# Reshaping a minibinder against TsaE

The surface this binder covers on TsaE, a tRNA threonylcarbamoyladenosine biosynthesis protein from Verrucomicrobiae, consists of a helix near the N-terminus and the strands and loops beside it. It is largely nonpolar, with charged side chains among the hydrophobic ones.

Target sequence: MSGIRANVLATMMEARTWNIESVEAMEKLGEQLGQELSKSVVIALVGPLGAGKTHLTKGIARGLGFVGEVTSPTFSLVQEYHGGRLPLFHFDLYRLKSSAEVIAMGWDDFLDQRGVILAEWGDLFPELFDDDDRLIRIMVCEKGREVLYC

Starting binder, 63 residues: SFFSEEMIELARMAARFLKEYPEKEDAFKEAAEEIVENAEDPEEAIEQLFRLLREAIEEAESQ

Structure prediction before any mutation:
Amino acid sequence: MSGIRANVLATMMEARTWNIESVEAMEKLGEQLGQELSKSVVIALVGPLGAGKTHLTKGIARGLGFVGEVTSPTFSLVQEYHGGRLPLFHFDLYRLKSSAEVIAMGWDDFLDQRGVILAEWGDLFPELFDDDDRLIRIMVCEKGREVLYC
Amino acid sequence: SFFSEEMIELARMAARFLKEYPEKEDAFKEAAEEIVENAEDPEEAIEQLFRLLREAIEEAESQ
Repeated sequence: MSGIRANVLATMMEARTWNIESVEAMEKLGEQLGQELSKSVVIALVGPLGAGKTHLTKGIARGLGFVGEVTSPTFSLVQEYHGGRLPLFHFDLYRLKSSAEVIAMGWDDFLDQRGVILAEWGDLFPELFDDDDRLIRIMVCEKGREVLYC
Repeated sequence: SFFSEEMIELARMAARFLKEYPEKEDAFKEAAEEIVENAEDPEEAIEQLFRLLREAIEEAESQ
């Protein structure tokens, strides 16, 4: 597949954006997004190092109803959060060398659990994603961050 | 099946426009639907949608 999305109109018309000026606001946005999640979804979470990806993830886990500590999956490559309305599987793909390595660590098994997959650096392996998958991009701007969900 | 940079920028521009001018959503959606329906390929659709957004923003700002 060429990577072109099948539904350009839906992507454009459903896109939302926010201007975020603090860690607290980033976590609050995550909570709002997590509260809205009611079905299985795969989300690529894209942005430069230090953009706030883990802070947003903490919010999303809280919005799903998870109670507990949310930590970066730096060494485990994936963290699982159970007990909320949907399980959350937080991947950090930065250190992986290929999509084959992602598959070898159980990507398909996590897909089959039909929870929320949140994949930091998901754009490194575009072939892992389908047309129904979503994107969150965090962009650095003059007064903080702009977050796009599409 | 993954987002192109052009698609991401298109989505960003649309999100910003509709946040600022929510009353224009229905008219914009109708025009965008026409473009997508009539385009020969996704690249042409994306180009025409960028043009639509630029024109819609200019018109809205002149009022």

All structures and outcomes here are computed, and none has been confirmed by experiment.

The binder's first helix lies across the target's strands, while its second and third helices meet the target's N-terminal helix. Each design makes one change to the current lead, initially the starting binder, and is compared with that lead.

## M7N

With M7N, in the binder's first helix, predicted binding is weaker. Methionine rests against V8 and T11 of the target helix, whereas asparagine only grazes these residues and I4. Contacts made by binder F2 and F3 also shift. A short, polar amide is probably a poor substitute for a long, nonpolar side chain on this patch.

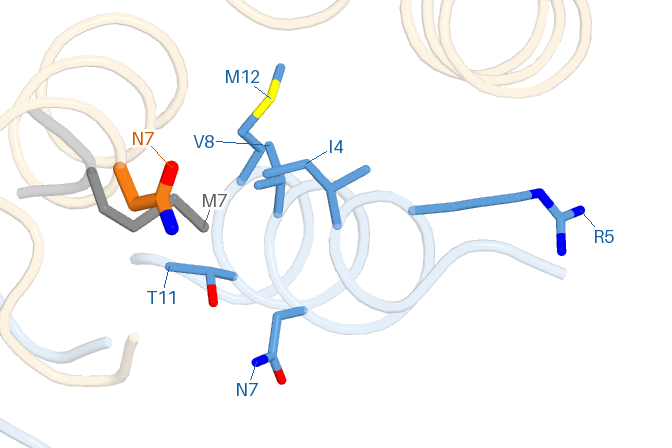
M7N near target I4, V8 and T11, with the old side chain in gray, the new one in orange and target residues in blue. These views use one predicted model apiece and draw its polar contacts as dashes; a bond that most other predictions lack is treated as absent in the text.

## R16K

R16K, farther along the first helix, is predicted to be neutral. Arginine forms a salt bridge with target E146, and lysine, also long and positively charged, does the same. This swap alone cannot show whether the bridge matters, since both residues make it. The lead keeps arginine.

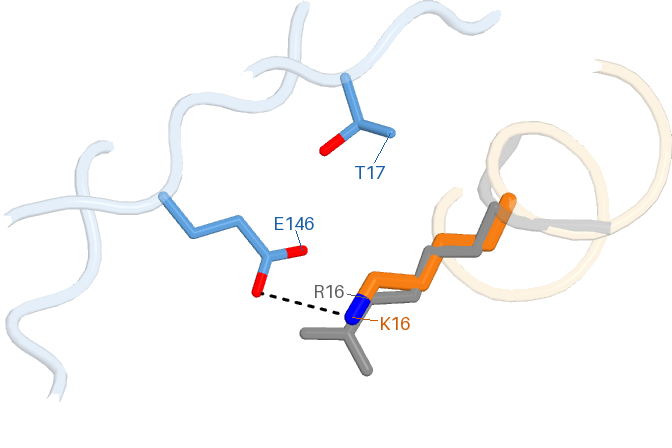
R16K with target T17 and E146.

## F3L

Predicted binding is about the same with F3L, in the binder's N-terminal loop. Phenylalanine touches target T11, R134, L135 and C150, while the smaller leucine retains only T11 and C150. Neighboring binder F2 picks up target D133 and R134 and leaves D123, which may offset the loss. The change is not kept.

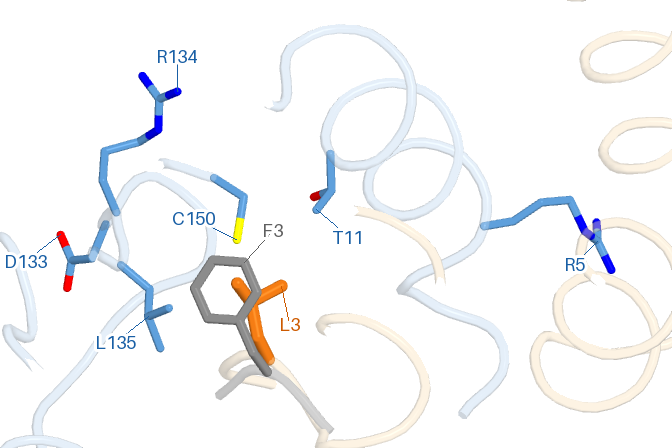
F3L among target T11, R134, L135 and C150.

## F28R

In the second helix, F28R is predicted to be strongly deleterious. The aromatic ring lies against target M12 and M13, and arginine replaces that packing with a hydrogen bond to the M12 backbone. Elsewhere, binder L18 loses target M13, binder K19 loses its hydrogen bond to the target T17 backbone, and binder R12 stops packing against target E146. The likely lesson is that a new hydrogen bond does not repay putting a charge where a ring covered methionines.

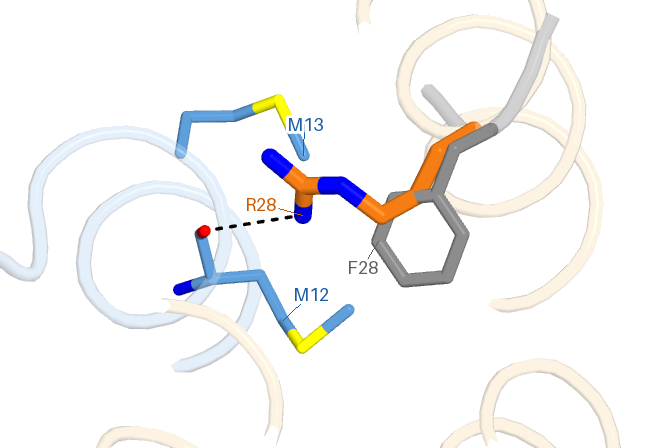
F28R beside target M12 and M13.

## S1P

S1P leaves predicted binding essentially unchanged. The binder's first residue only brushes the target loop at F129, D130 and D131, and proline is similarly peripheral, near target N7 and D131. Neither side chain seems engaged enough to matter, and serine stays.

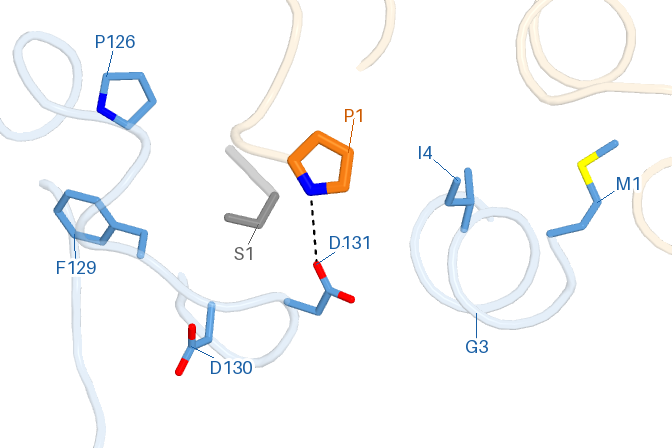
S1P near target F129, D130 and D131.

## A15V

Predicted binding weakens with A15V, in the first helix. The binder's alanine sits against target A15, R16 and T17, and valine keeps A15 and T17. Binder A11 moves from target C150 to T11, and binder K19 gains a hydrogen bond to target T17. At target E146, the packing of binder R12 and the salt bridge of binder R16 disappear. These shifts suggest that the extra bulk nudges the helix out of place.

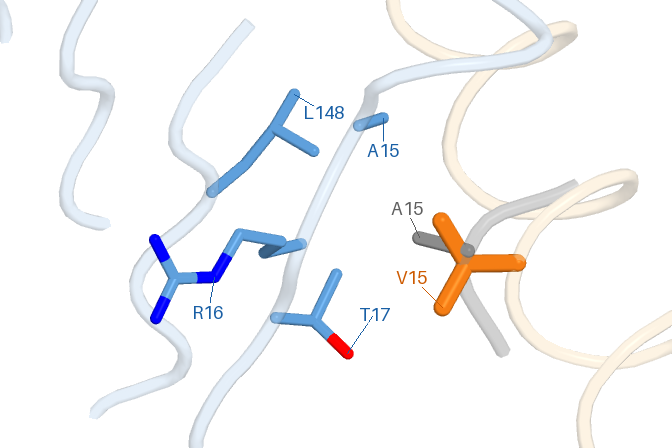
A15V facing target A15, R16 and T17.

## A14E

A14E, also in the first helix, is predicted to be deleterious. Both alanine and glutamate touch target M12, but the surroundings change. Binder L18 and F28 lose target M13, and binder K19 loses the target T17 backbone, although binder K29 gains a hydrogen bond to the target M13 backbone. A larger, charged group beside a methionine plausibly disturbs the nonpolar packing around it.

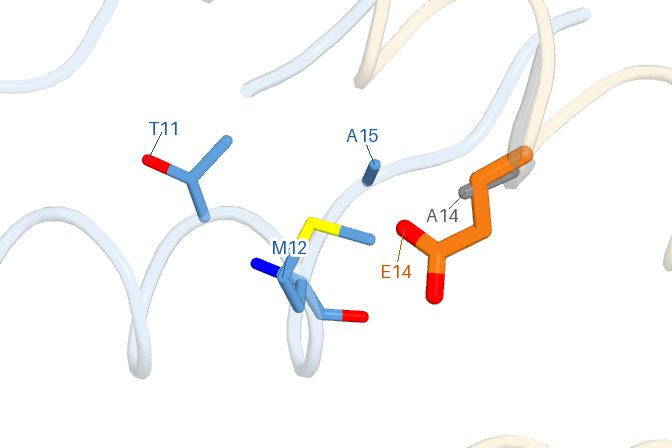
A14E with target T11, M12 and A15.

## A15L

A15L makes predicted binding much weaker. Leucine touches the same target residues as alanine, namely A15, R16 and T17. However, binder A11 again trades target C150 for T11, binder R12 stops packing against target E146, and binder K19 loses its hydrogen bond to the target T17 backbone. Leucine favors helices more than valine does, so limited room is a likelier explanation than poor helix formation.

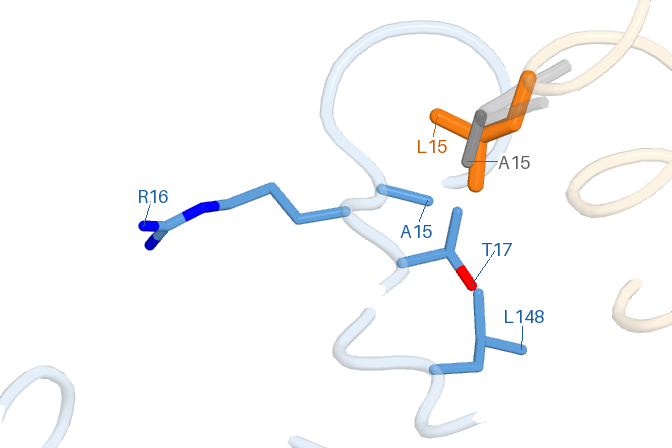
A15L against target A15, R16 and T17.

## I8Q

The first-helix change I8Q is predicted to be neutral. Isoleucine lies against target L135 and R137. Glutamine keeps the L135 contact and hydrogen-bonds to R137, while binder F3 takes over target A44 and P126 from binder F2. An arginine offers both a nonpolar stem and a polar tip, which may be why either partner suits it. Isoleucine remains in the lead.

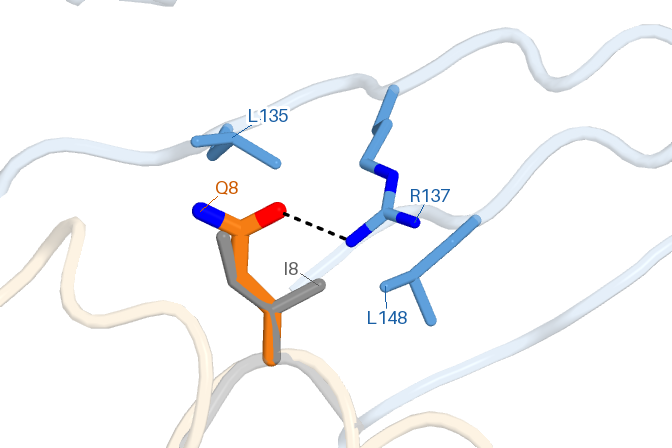
I8Q with target L135, R137 and L148.

## E33D

Shortening a second-helix side chain through E33D gives weaker predicted binding. Glutamate reaches target L9, but aspartate, with one methylene fewer, hardly meets it. Because the charge is the same, lost reach is the probable cause, though aspartate's lower helix propensity may contribute.

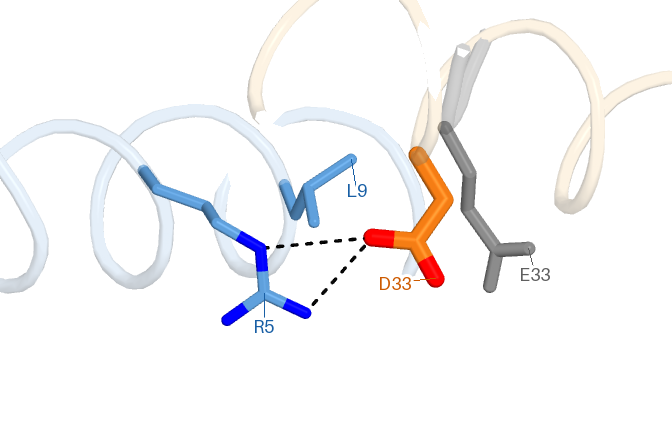
E33D near target R5 and L9.

## E25R

E25R, in the second helix, is predicted to be beneficial. Glutamate makes only glancing contact with target M13. Arginine lies along that methionine and donates a hydrogen bond to its backbone. Target M13 is near the end of its helix, where exposed carbonyls tend to welcome a positive donor, so both length and charge probably help. This design becomes the current lead.

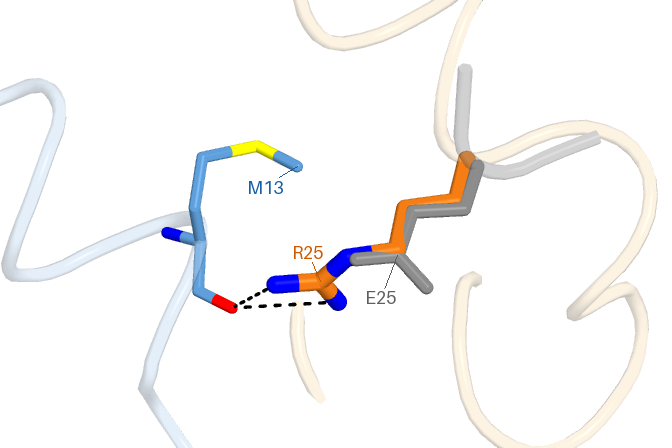
E25R beside target M13.

## A15W

Adding A15W to the current lead is predicted to be highly deleterious. Tryptophan still touches target A15, R16 and T17, but the binder's distant N-terminus rearranges. Binder S1 loses a backbone hydrogen bond to target D131, binder F2 moves from target A44 and D123 to R134 and L135, and binder F3 picks up A44. As with valine and leucine, the side chain appears too large for the helix to settle in its original position.

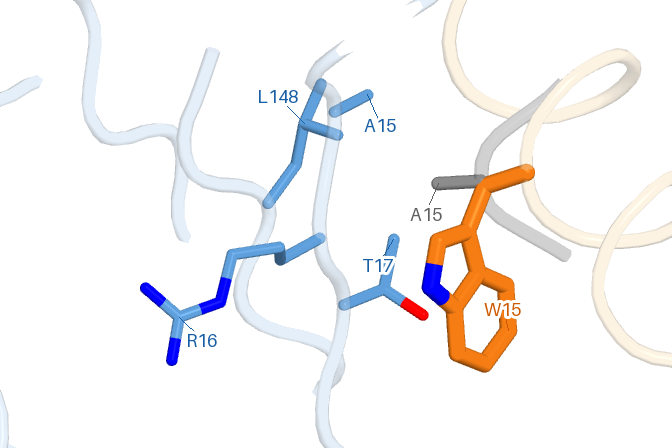
A15W facing target A15, R16, T17 and L148.

## L10V

With L10V, in the first helix, predicted binding holds steady. Leucine contacts target M12, which the shorter valine scarcely reaches. Binder A14, F28 and L49 also surround that methionine in the lead, perhaps making this contact dispensable. Leucine is retained.

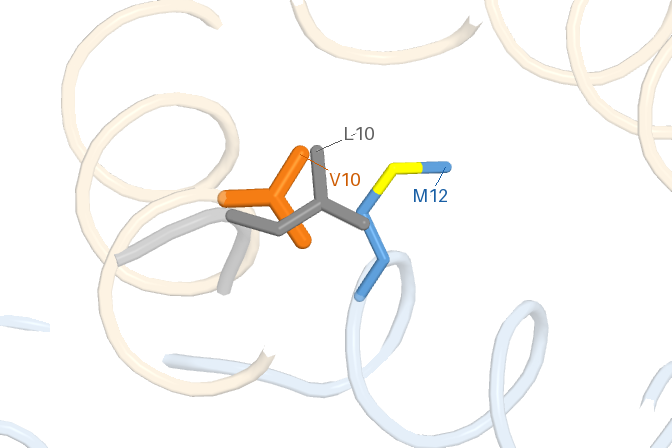
L10V next to target M12.

## R16L

R16L is predicted to be neutral. Leucine gives up the salt bridge with target E146 and rests against target T17 instead, while binder R12 loses target M139. Since lysine and leucine are both tolerated, this bridge appears replaceable, as salt bridges near solvent often are. The change is not carried forward.

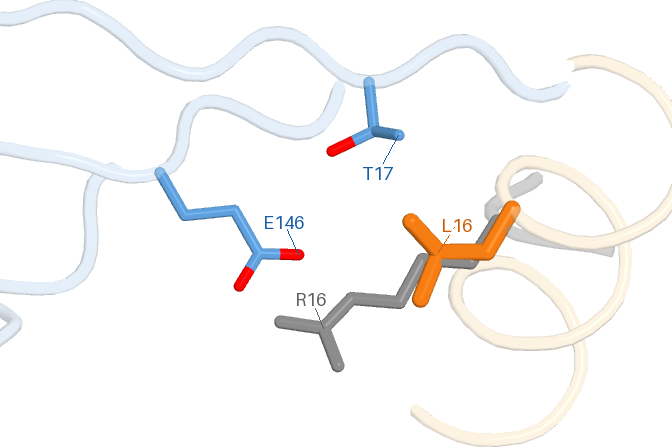
R16L with target T17 and E146.

## M13R

Predicted binding is stronger with M13R, in the binder's first helix. Neither the methionine nor the arginine makes a lasting contact with the target, and the only addition is between binder M7 and target M12. The contacts do not clearly explain the gain, though an indirect effect on the helix or on overall charge is possible. M13R joins E25R in the current lead.

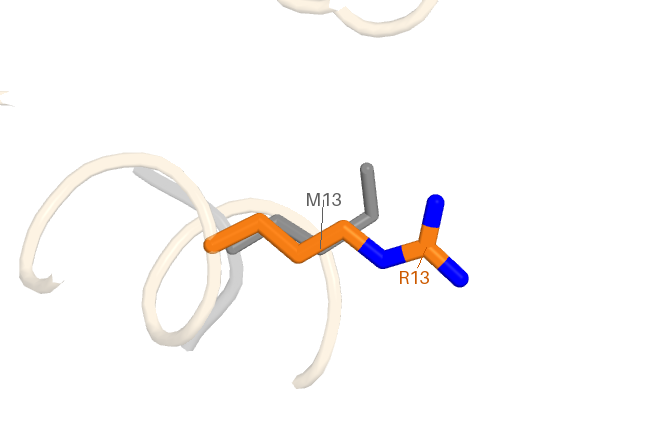
M13R, with no target residue close enough to be drawn.

## F3K

F3K has no appreciable effect on predicted binding. Lysine hydrogen-bonds to target T11 and touches T11 and L135, but lacks phenylalanine's contacts with R134 and C150. Binder F2 moves from target D123 to D133 and L135, binder A11 gains target T11, and binder M7 loses target M12. As with leucine, the loop seems able to rearrange around a new side chain. Phenylalanine stays.

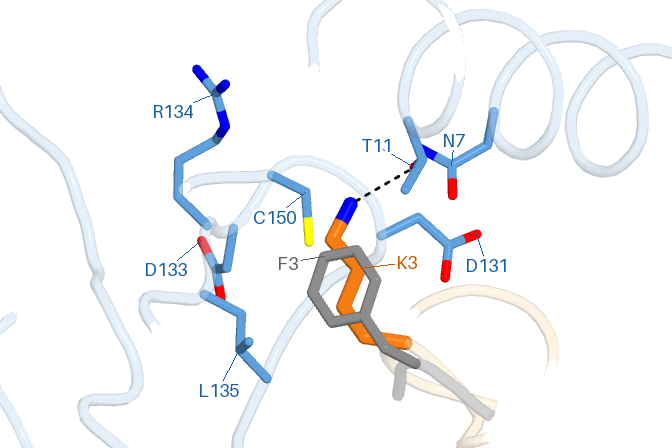
F3K among target T11, R134, L135 and C150.

## The resulting binder

The best design is E25R+M13R. Its predicted binding is stronger than that of the starting binder, and its interface is modelled with confidence.

Final sequence: SFFSEEMIELARRAARFLKEYPEKRDAFKEAAEEIVENAEDPEEAIEQLFRLLREAIEEAESQ

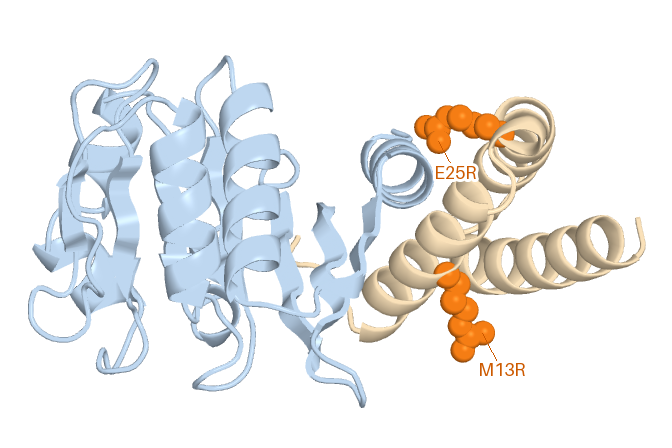
The final complex, with the target in pale blue, the binder in pale orange and the side chains changed by E25R+M13R as orange spheres.

## What this target wants from a binder

The predictions favor nonpolar cover for the target's N-terminal helix. Binder F28 lies over target M12 and M13, binder M7 over target V8 and T11, and binder E33 is long enough to reach target L9. Around this patch, they disfavor arginine at binder position 28, glutamate at 14, asparagine at 7 and aspartate at 33.

Where the first helix crosses target A15, R16 and T17, the predictions favor alanine at binder position 15. Every larger residue tried weakens predicted binding, leucine and tryptophan severely.

At the rim, they favor arginine at binder position 25, where it can both lie against target M13 and bond to its backbone. Arginine is also preferred at binder position 13, for reasons that remain unclear.

Binder positions 1, 3, 8, 10 and 16 tolerate the changes tried without a predicted gain. Binder F2 and R12 make broad contacts on the target's strands and nearby residues, but neither is varied, so their importance is untested.